The site on this target, a DUF2442 domain-containing protein from Rubrivirga, poses a mixed chemical problem. Phenylalanine rings lie close to acidic side chains and an arginine, so a binder must cover nonpolar surface while leaving charged groups with suitable partners. The binder is a 120-residue nanobody, with residues numbered sequentially along each chain rather than by an antibody scheme. All structures and binding outcomes here are computed, and none is measured.

Target sequence: MALRTIVSARPAHEGVLHVRFASGEERLFDTRPFQRSDFFQRLADPGYFAQVRVEAGTVTWPEGHDFDPGTVFARGEEVGASAGRAR

Starting nanobody: QVKLQQSGGGLVQPGGSLRLSCAASESSFRIVHGGWYRQAPGNQRELVATIGSSGRARYADSVKGRFTISRDNAKNTVYLQMNNLEPGDTAVYYCNLLLLSESDDIAEYWGQGTQVTVSS

This is the structural model for those sequences.
Amino acid sequence: MALRTIVSARPAHEGVLHVRFASGEERLFDTRPFQRSDFFQRLADPGYFAQVRVEAGTVTWPEGHDFDPGTVFARGEEVGASAGRAR
Amino acid sequence: QVKLQQSGGGLVQPGGSLRLSCAASESSFRIVHGGWYRQAPGNQRELVATIGSSGRARYADSVKGRFTISRDNAKNTVYLQMNNLEPGDTAVYYCNLLLLSESDDIAEYWGQGTQVTVSS
């Protein structure tokens, strides 16, 4: 079974990550809806948000905030499926 | 409708152990993030432990080394194992789950609370 594994993540714009999976698929993952929760309010700080890294196929931040690849894939918007990447 | 059902808790002597459980009602919802909070009389609610979707756990300094948060995604349940309990751990414990619904909506839910009392 192929596992959905994140291989890179970087800030795209305020509160949104550009994520690439091992499959080569790319998604924009908007964290702002999560930021309304007590857990994720910290991600609203742009300096902290920018410290995102990939660890063990997940996106994570220094204070322990994270998102699993399944959540990122399910909620992520495809980066221009035929148009955005082909150009 | 989603409901959180807490279980566990009760009265225990110092040094004892308890395990709290917090389960989302029957559904295909996914736990994105889970946490345990506690509130003693006269105090504000404080964070005890959190667990992320990847299983990364965080703890308040006062419980590190004694408490363990865990999750079982198949059962949509989050647990708090509490060892070497102290009188200062006496509080009502609340679970907090951030759930992703089948329609990709994100919603935050709170459990009803369970009393933990540590006394000789």

In the starting model, the nanobody's CDR1 loop meets target Phe34, Phe39 and Phe40. CDR2 hydrogen-bonds to target Asp66 and Asp68, and CDR3 lies along the target from Pro33 to Phe40 and reaches Arg75. Each round mutates the parent sequence, the best nanobody so far, which is replaced only when a variant ranks above it.

Round 1, Ser53Asn+Ile106Val, is disfavored by the calculation. In the parent, Ser53 of CDR2 hydrogen-bonds to target Asp66 and Asp68, while Ile106 of CDR3 rests against target Pro33, Phe34 and Arg75. The variant cannot be placed reliably, so its contacts offer no explanation.

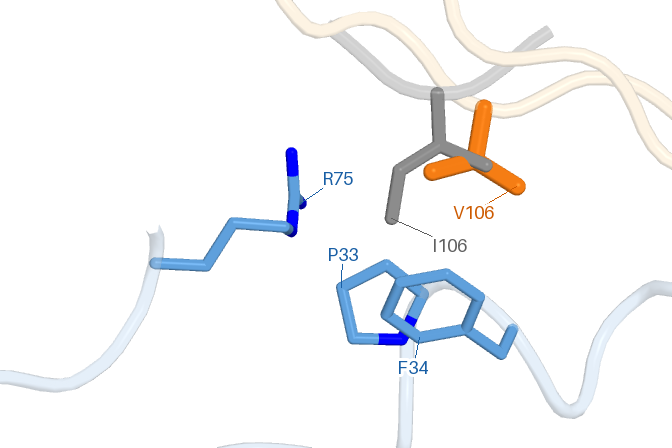
Ile106Val beside target Pro33, Phe34 and Arg75, with the old side chain in gray, the new one in orange and target residues in blue. Each close-up shows one of several predicted models, with close polar atoms joined by dashes; the text follows the consensus of the predictions, so the two can differ.

In round 2, Ser53Asn+Asp104Lys is predicted to be neutral. Asn53 gives up serine's hydrogen bond to the target Asp68 side chain, keeps the backbone bonds and reaches target Phe67 and Thr71. In CDR3, residue 104 binds target Arg75 through its own backbone, which may explain why reversing its charge is tolerated.

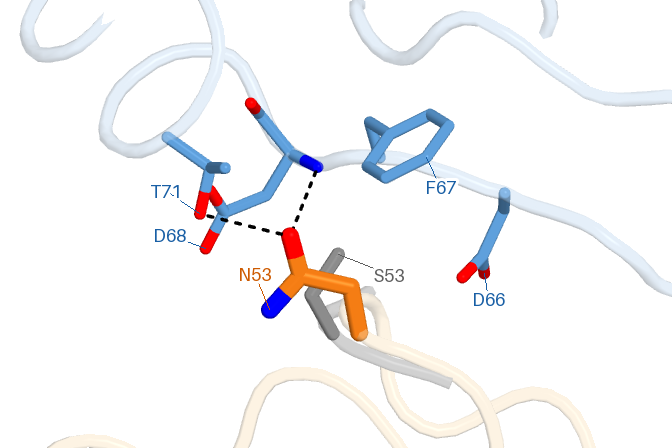
Ser53Asn with target Asp66, Phe67, Asp68 and Thr71.

Thr50Gln+Arg56Lys, in round 3, leaves predicted binding essentially unchanged. Both CDR2 replacements take over existing roles. Gln50 still touches target Phe39, and Lys56 preserves the salt bridge to target Glu55 and the hydrogen bond to Thr60.

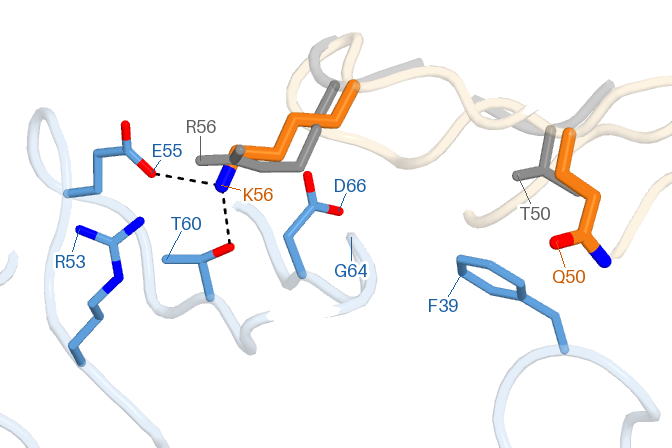
Thr50Gln and Arg56Lys near target Phe39, Glu55 and Thr60.

Round 4 introduces Arg56His+Asp105Tyr, which is predicted to be tolerated, without gain. The shorter histidine loses arginine's bonds and only grazes target Glu55 and Asp66, while CDR3 position 105 has no lasting contact in either form. The salt bridge therefore appears dispensable.

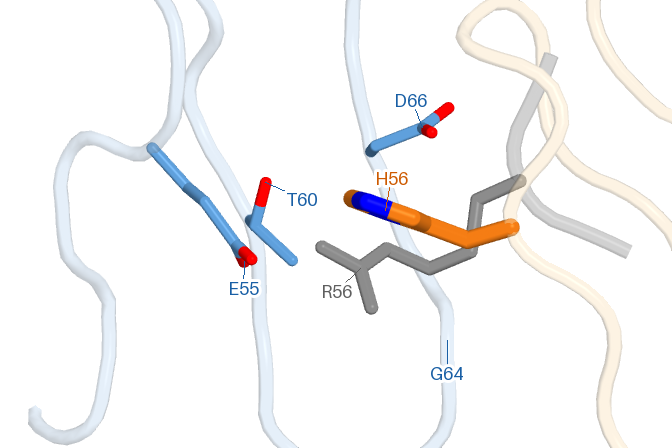
Arg56His near target Glu55, Thr60 and Asp66.

Thr50Glu+Leu100Gln, in round 5, is predicted to be severely damaging, and no dependable complex emerges. Thr50 normally contacts target Phe39, and Leu100 of CDR3 lies against target Arg75. Since glutamine was tolerated at 50, a negative charge beside the ring is a plausible cost, but the loss of leucine's nonpolar surface could also be responsible.

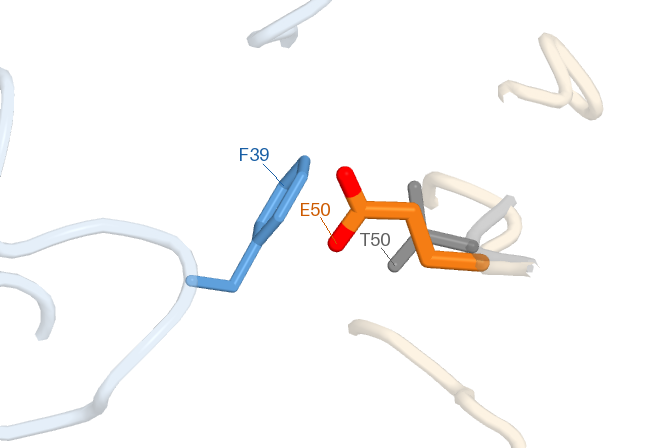
Thr50Glu beside target Phe39.

For His33Tyr+Gly34Ala, in round 6, the calculation shows no clear preference. In CDR1, tyrosine covers target Phe39 and Phe40 as histidine does, and position 34 stays out of steady contact. Exchanging one ring for another apparently adds little.

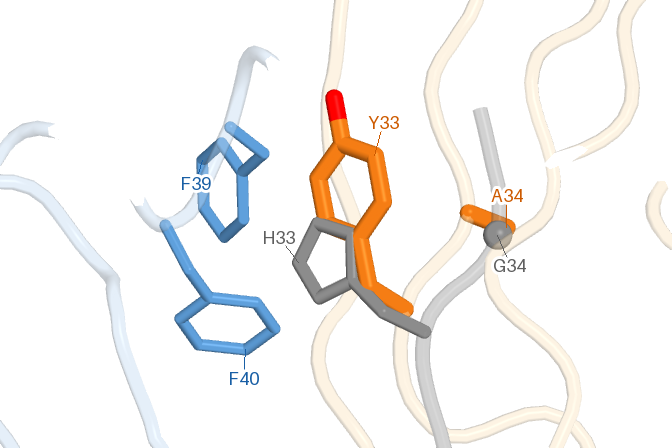
His33Tyr and Gly34Ala near target Phe39 and Phe40.

Predicted binding is weaker in round 7, with Gly52His+Ser53Lys. The parent's Gly52 just brushes target Asp66, next to the hydrogen bonds made by Ser53. The variant's placement is uncertain, but two bulky residues may crowd this part of CDR2 even though lysine complements the nearby acids.

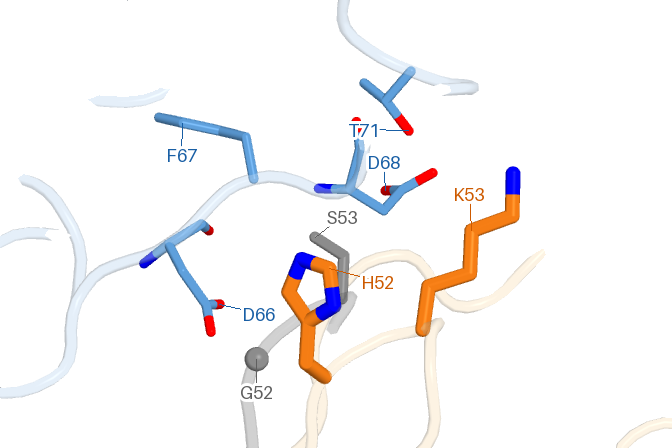
Gly52His and Ser53Lys near target Asp66, Phe67, Asp68 and Thr71.

Round 8, Leu98Ser+Asp105Val, is predicted to destabilize the complex. Leu98 of CDR3 sits against target Ser37 and Phe40, whereas Asp105 has no regular partner. Serine may be too small to maintain that packing, although there is no trustworthy model to confirm this.

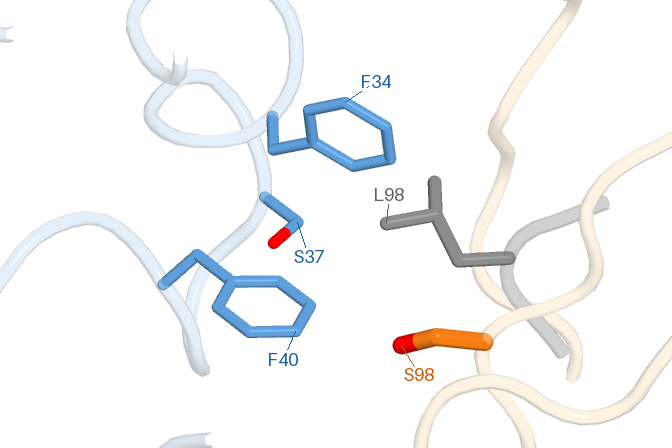
Leu98Ser near target Phe34, Ser37 and Phe40.

Gly52Ser+Ser53Asn, in round 9, is favored by the calculation and becomes the parent sequence. Ser52 supplies a hydroxyl that hydrogen-bonds to target Asp66, and Asn53 again reaches target Phe67 and Thr71. The nanobody's Ser54 adds a backbone bond to Asp66, while its Arg30 lets go of Thr71. Asn53 brought no gain in round 2, which hints at a role for Ser52, though neither mutation is tested alone.

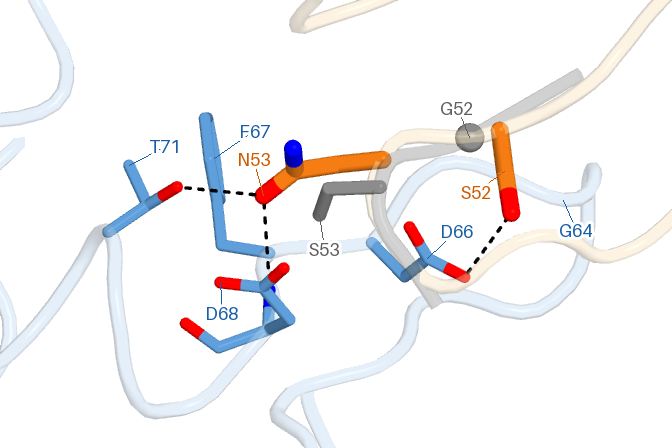
Gly52Ser and Ser53Asn with target Asp66, Phe67, Asp68 and Thr71.

In round 10, Arg58Lys+Leu100Met+Ile106Val is predicted to stabilize the complex, and all three mutations are carried forward. In CDR2, Lys58 hydrogen-bonds to the backbone of target Glu63, which arginine only skims in the parent. Flexible Met100 extends leucine's contact with target Arg75 to Phe34 and Thr71, and Val106 still covers target Pro33 and Phe34. The design now includes both mutations disfavored in round 1, so their effect evidently depends on context.

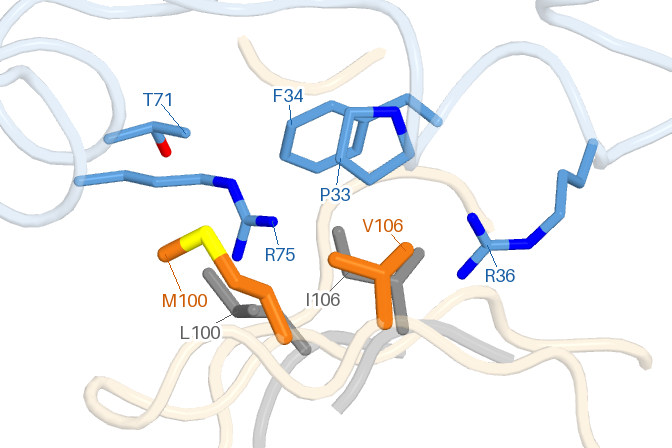
Leu100Met and Ile106Val among target Pro33, Phe34, Thr71 and Arg75.

Ser101Arg+Val106Ala, in round 11, is predicted to be deleterious. Position 101 of CDR3, previously unengaged, gains a hydrogen bond from its backbone to target Arg75, but Ala106 loses target Pro33 and retains only Phe34. Reduced nonpolar coverage, or an added positive charge near Arg75, may outweigh the new bond.

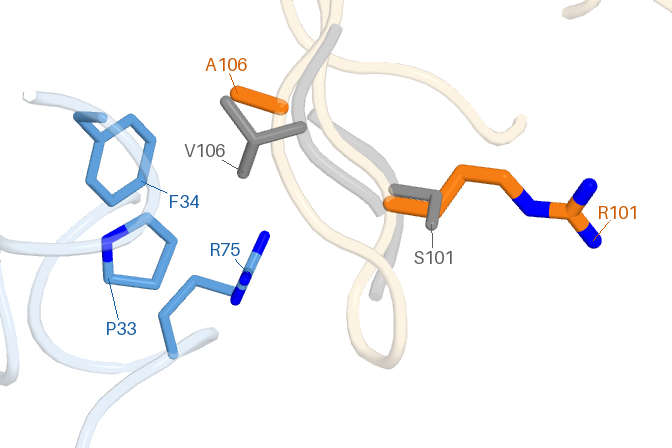
Ser101Arg and Val106Ala near target Pro33, Phe34 and Arg75.

The calculation strongly disfavors round 12, Val32Trp+His33Val+Ser52Leu, and finds no convincing binding arrangement. In the parent, Val32 of CDR1 nestles among target Phe34, Phe40 and Phe67, His33 touches target Phe39, and Ser52 bonds to target Asp66. Tryptophan may overfill the aromatic cluster, and leucine has no hydroxyl to offer, but the effects cannot be separated.

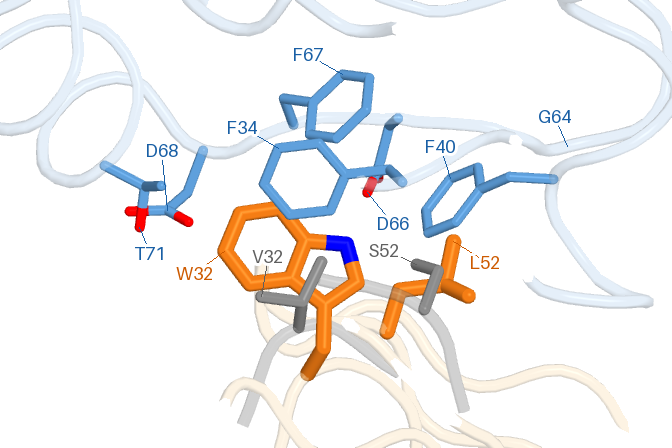
Val32Trp and Ser52Leu near target Phe34, Phe40, Asp66 and Phe67.

Round 13, Phe29Tyr+His33Ala, is predicted to be advantageous and supplies the next parent. Position 29 of CDR1 has no persistent target contact before or after. Ala33 still touches target Phe39, which the nanobody's Asn96 and Leu98 now also reach, although its Val32 loses target Phe67. Removing the histidine ring may let Phe39 settle closer, but an indirect effect of Tyr29 is not excluded.

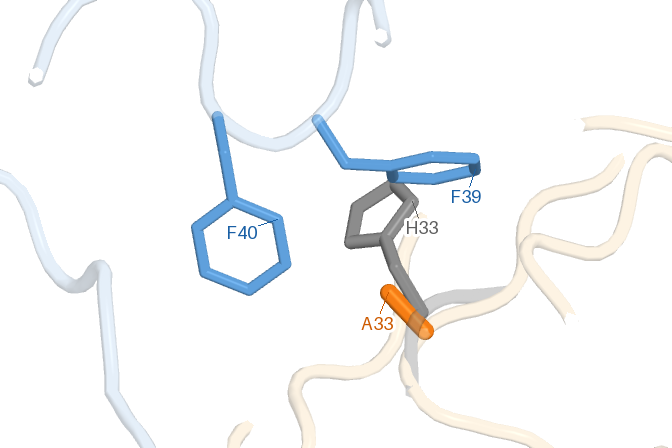
His33Ala beside target Phe39 and Phe40.

With Leu98Asp+Asp104Lys+Ala107Gly in round 14, predicted binding is stronger, and these CDR3 mutations are retained. Asp98 gives up leucine's contact with target Phe39 but hydrogen-bonds to Ser37 and stays against Phe40, so this position need not be hydrophobic. Lys104 keeps its backbone bond and lays its long side chain along target Ala74 and Arg75. Position 107 remains without a steady partner. Elsewhere, framework Arg45 forms a salt bridge with target Asp38, and the nanobody's Val32 and Ala33 engage target Phe67 and Phe40, respectively.

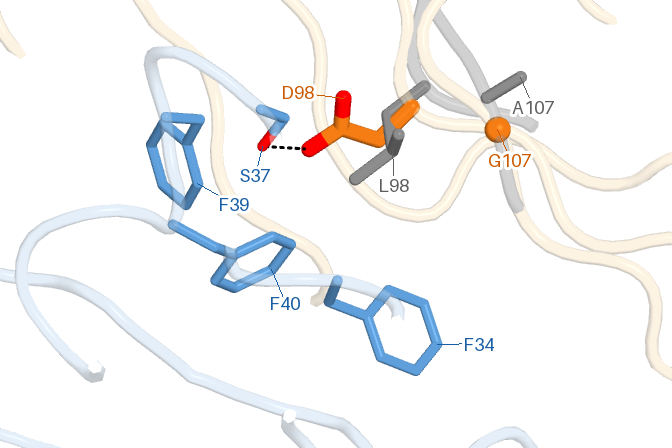
Leu98Asp and Ala107Gly near target Ser37, Phe39 and Phe40.

Ser52Lys+Ser54Lys, in round 15, is predicted to destabilize the complex markedly. Both serines' hydrogen bonds to target Asp66 disappear. Lys52 lies instead against target Phe39, Phe40 and His65, and Lys54 against target Thr58. The nanobody's Asn53 also loses its bonds to target Asp68 and Thr71, and its Arg45 salt bridge breaks. Close hydrogen-bond geometry seems to matter more here than opposite charge.

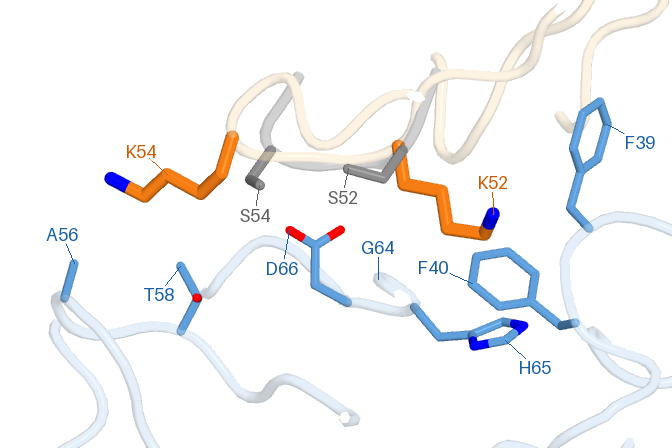
Ser52Lys and Ser54Lys near target Phe39, Phe40, Thr58, His65 and Asp66.

In round 16, Thr50Gly+Ser52Met+Lys104Arg makes predicted binding much weaker. Gly50 no longer reaches target Phe39, and Met52 trades the hydrogen bond to target Asp66 for packing against it and Phe39, Phe40 and His65. Arg104 keeps the backbone bond to target Arg75 but packs only with Ala74. The nanobody's Arg45 and Lys58 also lose their polar links. Every variant with a large residue at 52 is disfavored, though each carries other mutations.

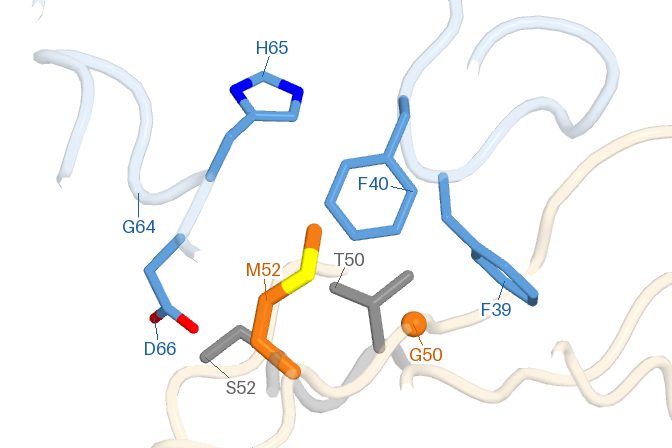
Thr50Gly and Ser52Met near target Phe39, Phe40, His65 and Asp66.

The best design overall is the round 14 variant, which accumulates the mutations of rounds 9, 10, 13 and 14. Its interface is modelled with confidence, and its predicted binding is much stronger than that of the starting nanobody.

Final nanobody: QVKLQQSGGGLVQPGGSLRLSCAASESSYRIVAGGWYRQAPGNQRELVATISNSGRAKYADSVKGRFTISRDNAKNTVYLQMNNLEPGDTAVYYCNLDLMSESKDVGEYWGQGTQVTVSS

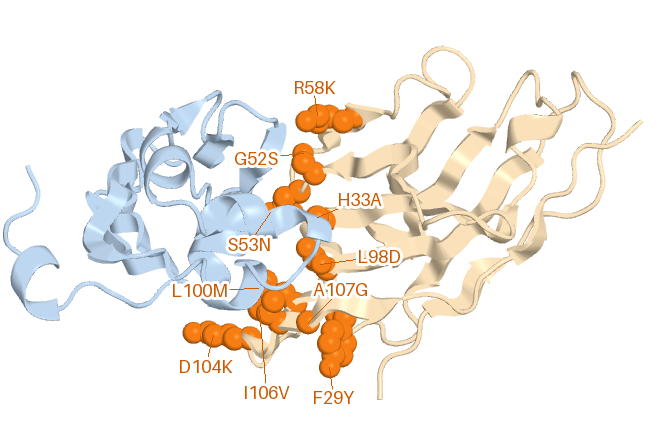
The whole final complex, with the target in pale blue, the nanobody in pale orange and side chains that differ from the start as orange spheres.

For this target, the predictions favor compact side chains over its phenylalanines: Val32, Ala33 and Thr50 of the nanobody, with Val106 covering target Pro33 and Phe34. At target Asp66, Asp68 and Thr71, they favor short hydrogen-bonding residues, namely Ser52, Asn53 and Ser54. Long, flexible Met100 and Lys104 suit the surface around target Arg75, while Asp98, Arg45 and Lys58 provide polar links to target Ser37, Asp38 and Glu63. Nanobody position 56 appears permissive. The calculations argue against bulky residues at 52, lysines in the 52–54 segment, tryptophan at 32, glutamate or glycine at 50, glutamine at 100, serine at 98 and alanine at 106. Because these mutations are all tested in combination, each preference remains an inference.